# Designing a minibinder for Hsp15

The target is heat shock protein Hsp15 from Alphaproteobacteria.

Target sequence: MDKLRLDKWLWQARFFKTRTLAAKQVSGGQMRVNGDRVAKPAFGVSIDDVLTFVQGRQVRVIRIAALGTRRGPASEAQGLYEDLSPSERAAPAPERVGERPTKKDRRALDALRGD

Starting binder: SEEDIEDFFEEVDDELEEILEDDDDWDKYIEAMKEDDEKVREVLKEFGIDDEFAEKVLKMVKLMRAEEEEQ

This is the structural model for those sequences.
Amino acid sequence: MDKLRLDKWLWQARFFKTRTLAAKQVSGGQMRVNGDRVAKPAFGVSIDDVLTFVQGRQVRVIRIAALGTRRGPASEAQGLYEDLSPSERAAPAPERVGERPTKKDRRALDALRGD
Amino acid sequence: SEEDIEDFFEEVDDELEEILEDDDDWDKYIEAMKEDDEKVREVLKEFGIDDEFAEKVLKMVKLMRAEEEEQ
């Protein structure tokens, strides 16, 4: 089973602007993987793991869809995960890249996953 | 400005990530960052990072620590 370091994955998925910040966030002890608190930046995560953490002042719930190989552009990063976060504020969304999961997107992911 | 600081962090961290491709080296840098600036400088020197870039990394680390103390 392939695994990637939690800090590197968070950085590749663009939840944190730098890998240093991602590692610091994990070390701060507010990261959960599948409900278990994790404080080791080197903790190995896999596809389908569910992350719960605070980003800024919002709680994020994220399912890993792919491990990635590098930090690419935002569109590539969005493909690494499924956003399951509780209700987001619409106003903070970037105007030009305000892509939200739609019901169709979730259905497609459920069909792929529902094997 | 805050935007300038974030751009600085991103630029420095991207270059540092390129140099510290080995996860063990990355962990060593992260652990040093938790200790003090002298330890960070020592670790960066072990990786062969020149003084000019090492100063940039230390500036980033100092700014991150100042942010931490505020919160």

All structures and binding outcomes here are computed predictions, not measurements.

1. In the starting binder, Ile30 rests on target Ala23 and Lys34 hydrogen-bonds to target Ser27. Is mutant I30V/K34M predicted to strengthen or weaken binding?

Result: Predicted to strengthen it greatly, and both swaps are kept. Val30 still meets Ala23, Met34 lies against target Lys24 and Ser27, and binder Met60 reaches target Thr20. Methionine may suit the hydrocarbon stem of Lys24 better than another positive charge does, but neither swap is tested alone.

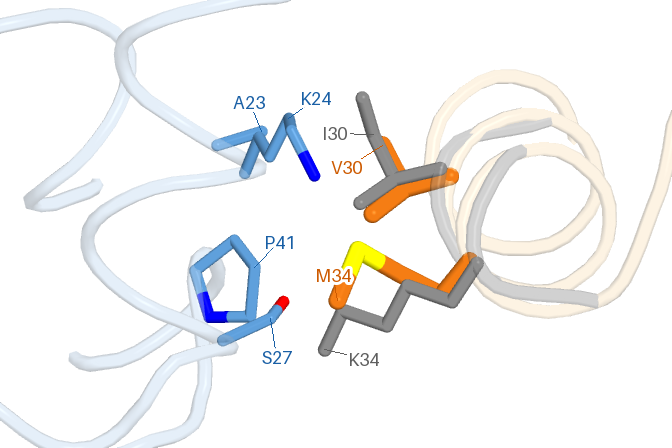
I30V/K34M near target Ala23, Lys24, Ser27 and Pro41, with old side chains gray, new ones orange and target residues blue. These views use one predicted model apiece and draw its polar contacts as dashes; the text follows the consensus of the predictions, so the two can differ.

2. Binder Glu17 forms salt bridges with target Lys8 and Arg19 and touches Trp11. Is E17Q a predicted improvement or regression over the best design so far?

Result: A predicted improvement, and it is carried forward. Gln17 lies against Trp11 and Arg19 without the bridges, while binder Glu10 gains contact with target Lys17, and binder Met64 with target Leu21. Perhaps a neutral amide is easier to bury here than a charge.

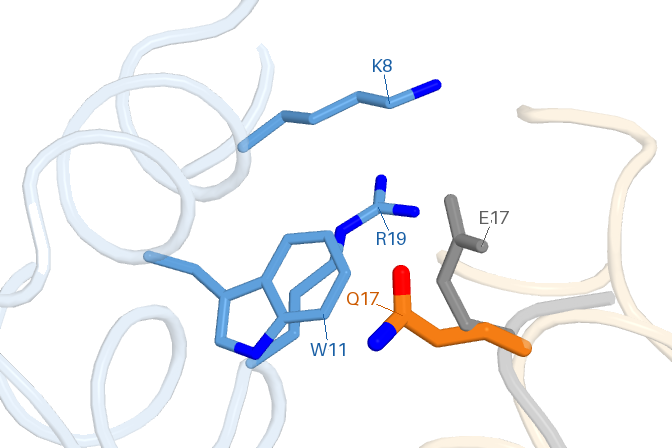
E17Q beside target Lys8, Trp11 and Arg19.

3. Binder Phe9 only grazes target Thr18, and Lys62 has no lasting target contact. What is expected of F9P/K62S?

Result: Binding is likely comparable, and the swaps are not adopted. Pro9 and Ser62 remain peripheral. Binder Glu6 loses its salt bridge to target Lys17, but binder Asp23 gains one to target Arg5 and Met64 reaches target Lys24, so the changes may cancel.

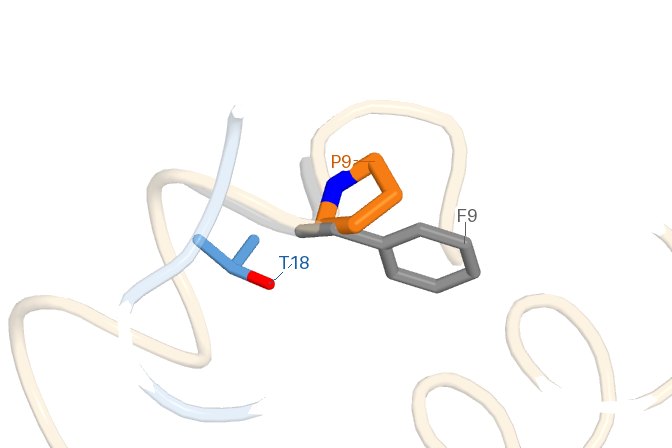
F9P beside target Thr18, with the old binder overlaid on the new pose.

4. Binder Glu6 forms a salt bridge with target Lys17, and Met34 touches target Lys24 and Ser27. Does E6I/M34Y hold the target more tightly?

Result: Seemingly not; its predicted grip loosens sharply, and it is dropped. Ile6 touches Lys17 but cannot pair with its charge. Tyr34 keeps both neighbours and adds a hydrogen bond to the Lys24 backbone, yet binder Met33 loses Lys24. The rigid ring may disturb the local fit, though either swap could be responsible.

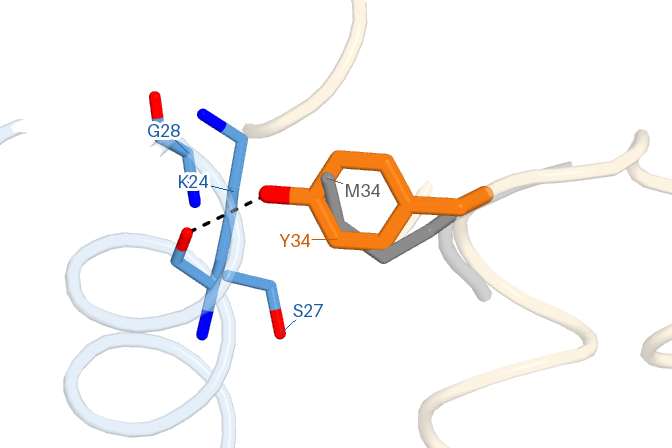
M34Y near target Lys24, Ser27 and Gly28.

5. Binder Asp13 touches target Thr18 and Arg19, and hydrogen-bonds to the backbone of Arg19 and Thr20 and to the Thr20 side chain. Glu6 pairs with target Lys17. How does E6Y/D13L affect binding?

Result: Predicted binding is badly impaired, and the mutant is discarded. No reliable bound arrangement emerges. Leucine cannot accept Asp13's hydrogen bonds, a plausible cause, although Tyr6 may contribute.

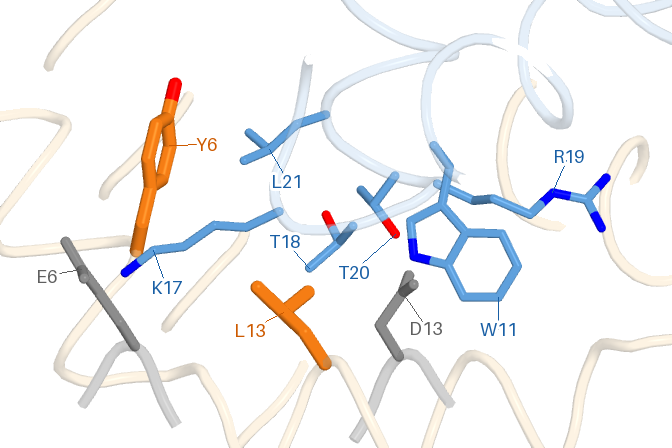
E6Y/D13L with target Trp11 and the stretch from Lys17 to Leu21.

6. Binder Gln17 lies against target Trp11 and Arg19, and Val30 against target Ala23. For binding, is Q17L/V30L one to keep or toss?

Result: Toss; predicted binding is much worse. Both leucines keep the old contacts, and Leu30 also reaches target Pro41. Despite new salt bridges elsewhere, binder Tyr29 no longer packs against target Thr20, and Met34 leaves target Ser27. Extra bulk at 30 may displace the binder's second helix, or position 17 may need its polar group.

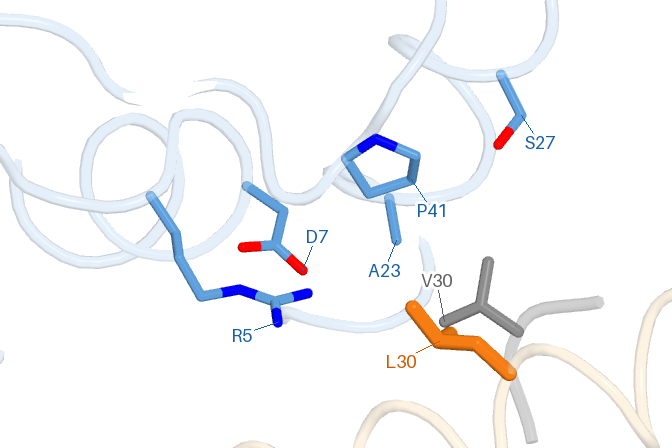
V30L among target Arg5, Asp7, Ala23, Ser27 and Pro41.

7. Lys56 and Glu70, in the binder's fourth helix, have no steady contact with the target. Is K56D/E70A predicted to strengthen or weaken binding?

Result: Predicted to strengthen it, so this becomes the best design so far. Neither new residue engages the target, though binder Met64 now touches target Lys24. The contacts do not really explain the gain; an indirect effect on the helix is possible.

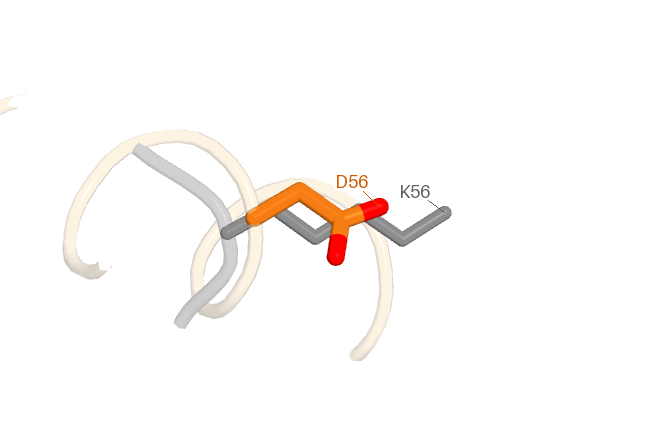
K56D, with no target residue close enough to draw.

8. Asp7, in the binder's first helix, makes no consistent target contact. Is D7A a predicted improvement or regression?

Result: Neither; it is predicted to perform on par, and Asp7 stays. Ala7 is equally uninvolved, suggesting that this charge matters little to the interface.

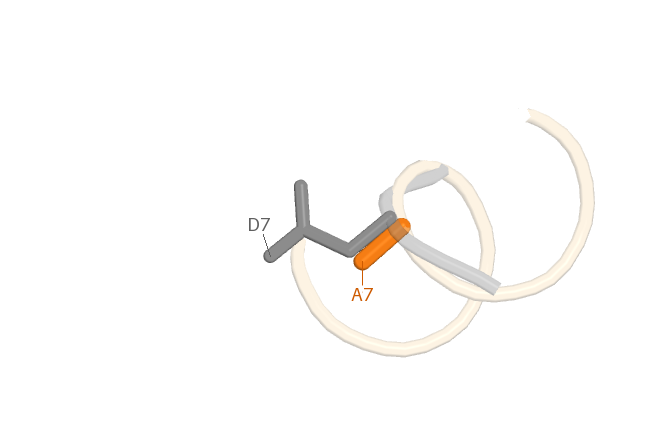
D7A, with no target residue near enough to show.

9. Binder Glu6 pairs with target Lys17, while Met64 covers target Thr20, Leu21 and Lys24. What is expected of E6Q/M64V?

Result: Binding is likely comparable, and neither swap is retained. Gln6 touches Lys17 without a salt bridge, Val64 keeps all three neighbours, and binder Arg65 and Glu68 settle against Lys24. The bridge seems dispensable in this combination, and a smaller hydrophobic residue appears adequate at 64.

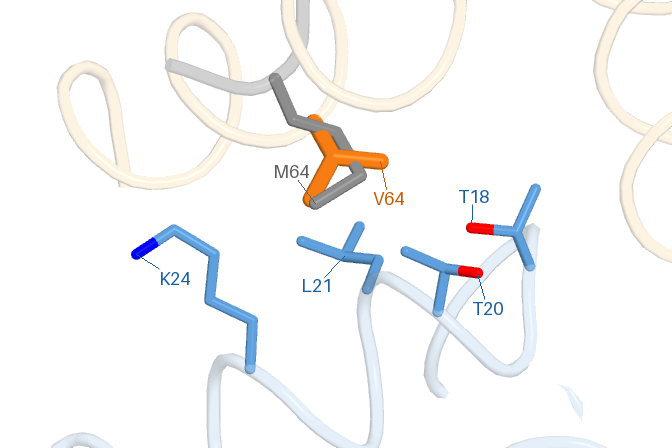
M64V beside target Thr18, Thr20, Leu21 and Lys24.

10. Binder Glu10 just brushes target Lys17 and Thr18. Does E10W hold the target more tightly?

Result: Seemingly not; the modelled grip is far looser, so Glu10 stays. Trp10 leans on target Arg71, but the swap removes a negative charge near basic residues and adds a large ring. Either could outweigh the new contact.

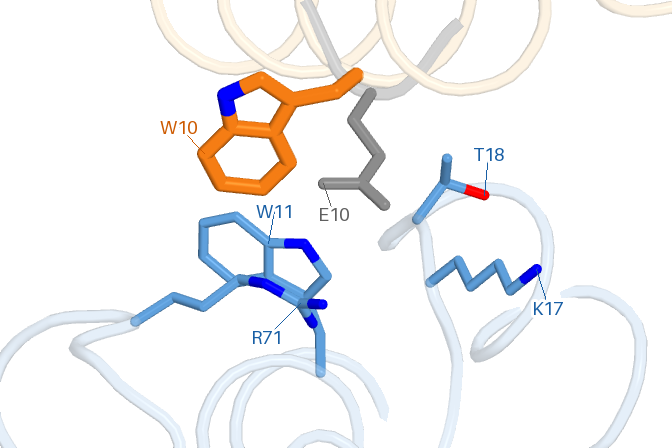
E10W near target Trp11, Lys17, Thr18 and Arg71.

11. Binder Trp26 hydrogen-bonds to target Asp7 and lies against Arg19 and Thr20. How does W26D affect binding?

Result: Predicted binding is severely impaired, with no dependable pose, and the swap is rejected. Aspartate lacks the indole's broad surface and hydrogen-bond donor, and would probably face Asp7 with a like charge.

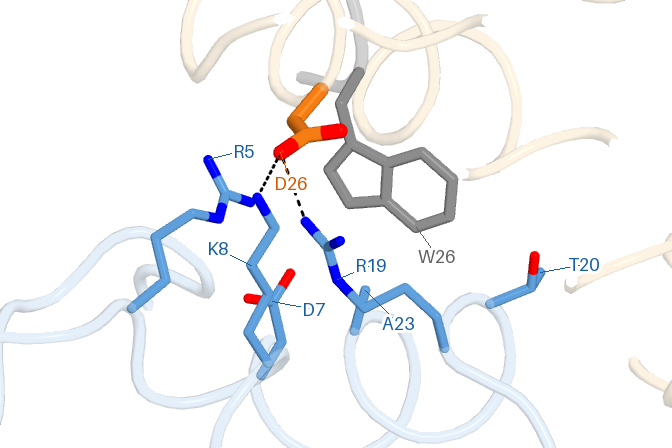
W26D among target Arg5, Asp7, Lys8, Arg19, Thr20 and Ala23.

12. Binder Asp13 sits against target Thr18 and Arg19, hydrogen-bonding to Arg19 and Thr20. Is D13I one to keep or toss?

Result: Toss; predicted binding worsens greatly, and the binder finds no convincing placement. This swap isolates position 13. As with leucine in mutant 5, a hydrophobic side chain probably leaves the target's backbone NH groups and Thr20 hydroxyl without their partner.

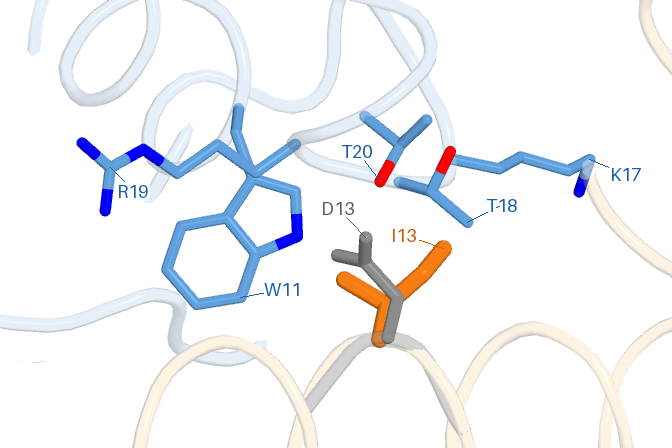
D13I laid onto the earlier design's pose, near target Trp11 and Lys17 through Thr20.

13. Binder Phe9 makes only glancing contact with target Thr18. Is F9M predicted to strengthen or weaken binding?

Result: Neither; predicted binding stays about the same, and Phe9 remains. Met9 touches target Lys17, which also gains a salt bridge from binder Glu67. Together with the proline mutant, this suggests a tolerant edge position where added contacts bring little.

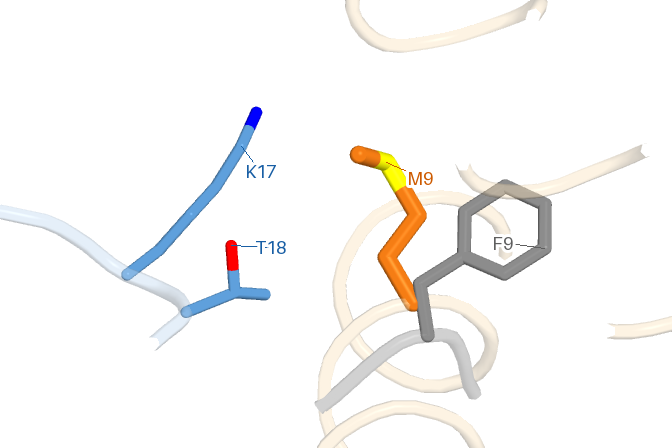
F9M beside target Lys17 and Thr18.

14. Binder Glu10 lies at the fringe of target Lys17 and Thr18. Is E10R a predicted improvement or regression?

Result: A predicted regression, milder than with tryptophan, and it is set aside. Arg10 only skims Thr18, the bridge from binder Glu6 to Lys17 disappears, and binder Met64 loses target Lys24. Both replacements at 10 are larger and remove the acid, so glutamate may suit these basic surroundings even without a firm contact.

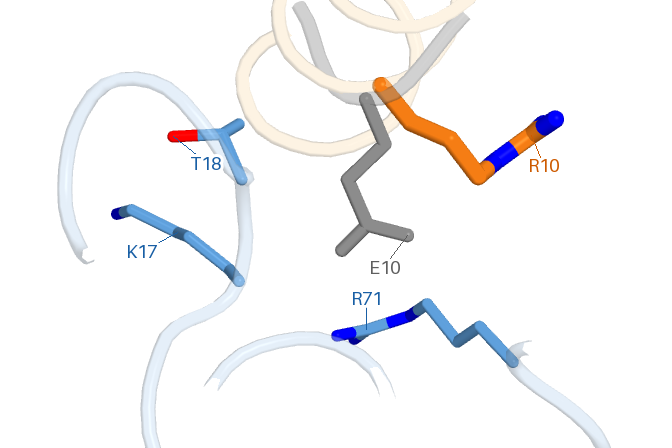
E10R near target Lys17, Thr18 and Arg71.

15. Binder Gln17 touches target Trp11 and Arg19, while Tyr29 rests on target Thr20 and hydrogen-bonds to it. What is expected of Q17M/Y29W?

Result: Binding is likely much impaired, and the mutant is dropped. The binder shifts: Met17 keeps Arg19 and makes a backbone hydrogen bond with target Arg5, but Trp29 has no steady contact. Binder Asp14 now meets Trp11 and Arg19, while Asp13 loses its packing against target Thr18 and Arg19. Losing the tyrosine hydroxyl may unseat the binder, though Met17 could share the blame.

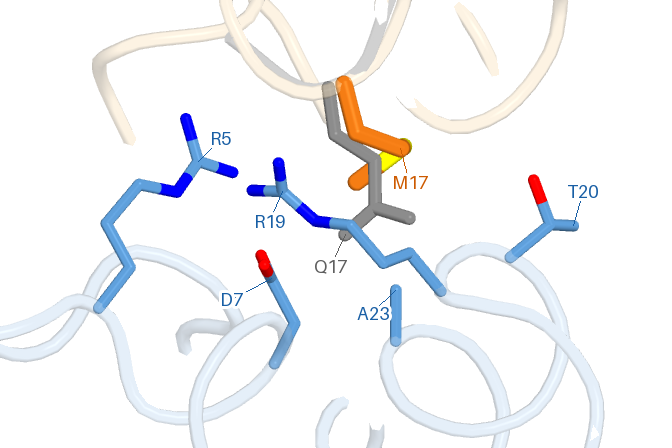
Q17M near target Arg5, Asp7, Arg19, Thr20 and Ala23, with the old binder overlaid on the new pose.

16. Binder Glu6 bridges to target Lys17, and Met34 spans target Lys24 and Ser27. Does E6W/M34Y hold the target more tightly?

Result: Seemingly not; the predicted grip is much weaker, and both swaps are discarded. Trp6 lies against Lys17, and Tyr34 again hydrogen-bonds to the Lys24 backbone. Tyrosine is a suspect shared with mutant 4, but both mutants also put a hydrophobic residue at 6, so the cause stays open.

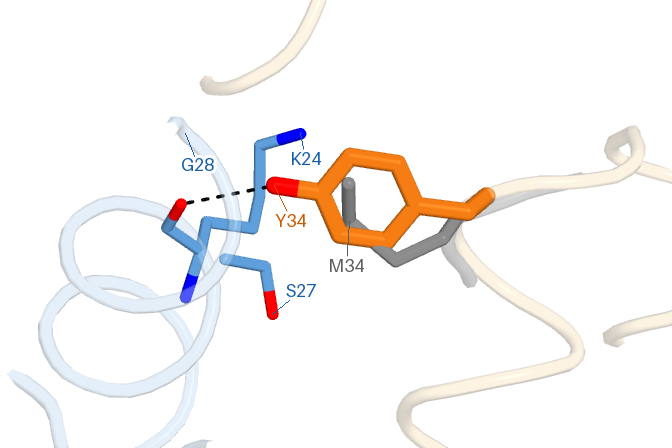
M34Y by target Lys24, Ser27 and Gly28, with the old binder overlaid on the new pose.

17. Binder Asp23 touches target Arg5, and Val30 sits on target Ala23. How does D23E/V30N affect binding?

Result: Predicted binding is heavily impaired, and neither swap is kept. Glu23 still meets Arg5, but Asn30 hardly reaches target Asp7 or Ala23, and binder Met34 loses target Lys24. A polar amide probably suits alanine's methyl group poorly, though Glu23 is not tested separately.

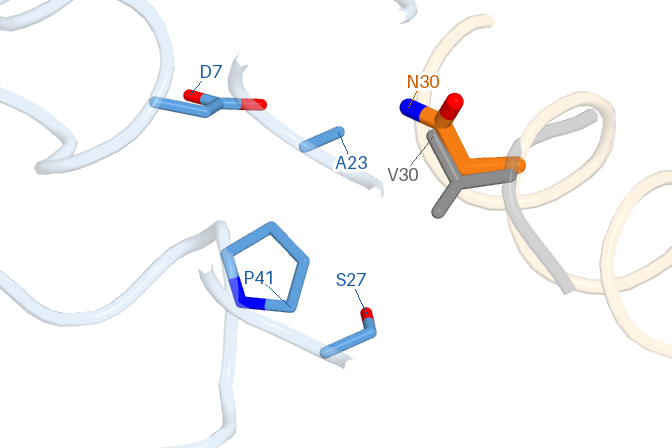
V30N near target Asp7, Ala23, Ser27 and Pro41.

The best design overall is mutant 7, carrying E17Q/I30V/K34M/K56D/E70A. It is predicted to bind far better than the start, with a confidently modelled interface.

Final binder: SEEDIEDFFEEVDDELQEILEDDDDWDKYVEAMMEDDEKVREVLKEFGIDDEFAEDVLKMVKLMRAEEEAQ

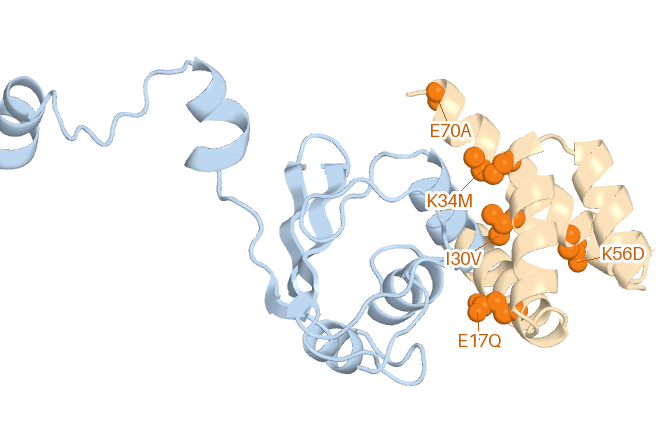
The final complex, with the target pale blue, the binder pale orange and side chains changed from the start as orange spheres.

The predictions favor a binder built around target Arg19 and Thr20. Binder Asp13 supplies hydrogen-bond acceptors there, and Trp26 covers both residues while bonding to target Asp7. Tyr29 offers a hydroxyl to Thr20, and neutral, polar Gln17 lies against target Trp11 and Arg19.

Along the target helix from Thr20 to Ser27, they favor modest hydrophobic side chains: binder Val30, Met33, Met34, Met60 and Met64. Binder acids complement the basic rim, with Asp23 and Asp27 at Arg5, Glu6 and Glu10 near Lys17, and Glu68 at Lys24. Binder positions 7, 9 and 62 appear tolerant.

The predictions argue against hydrophobic residues at binder position 13, aspartate at 26, and tryptophan or arginine at 10. On evidence from paired swaps only, they also disfavor hydrophobic residues at 6 or 17, tryptophan at 29, leucine or asparagine at 30, and tyrosine at 34.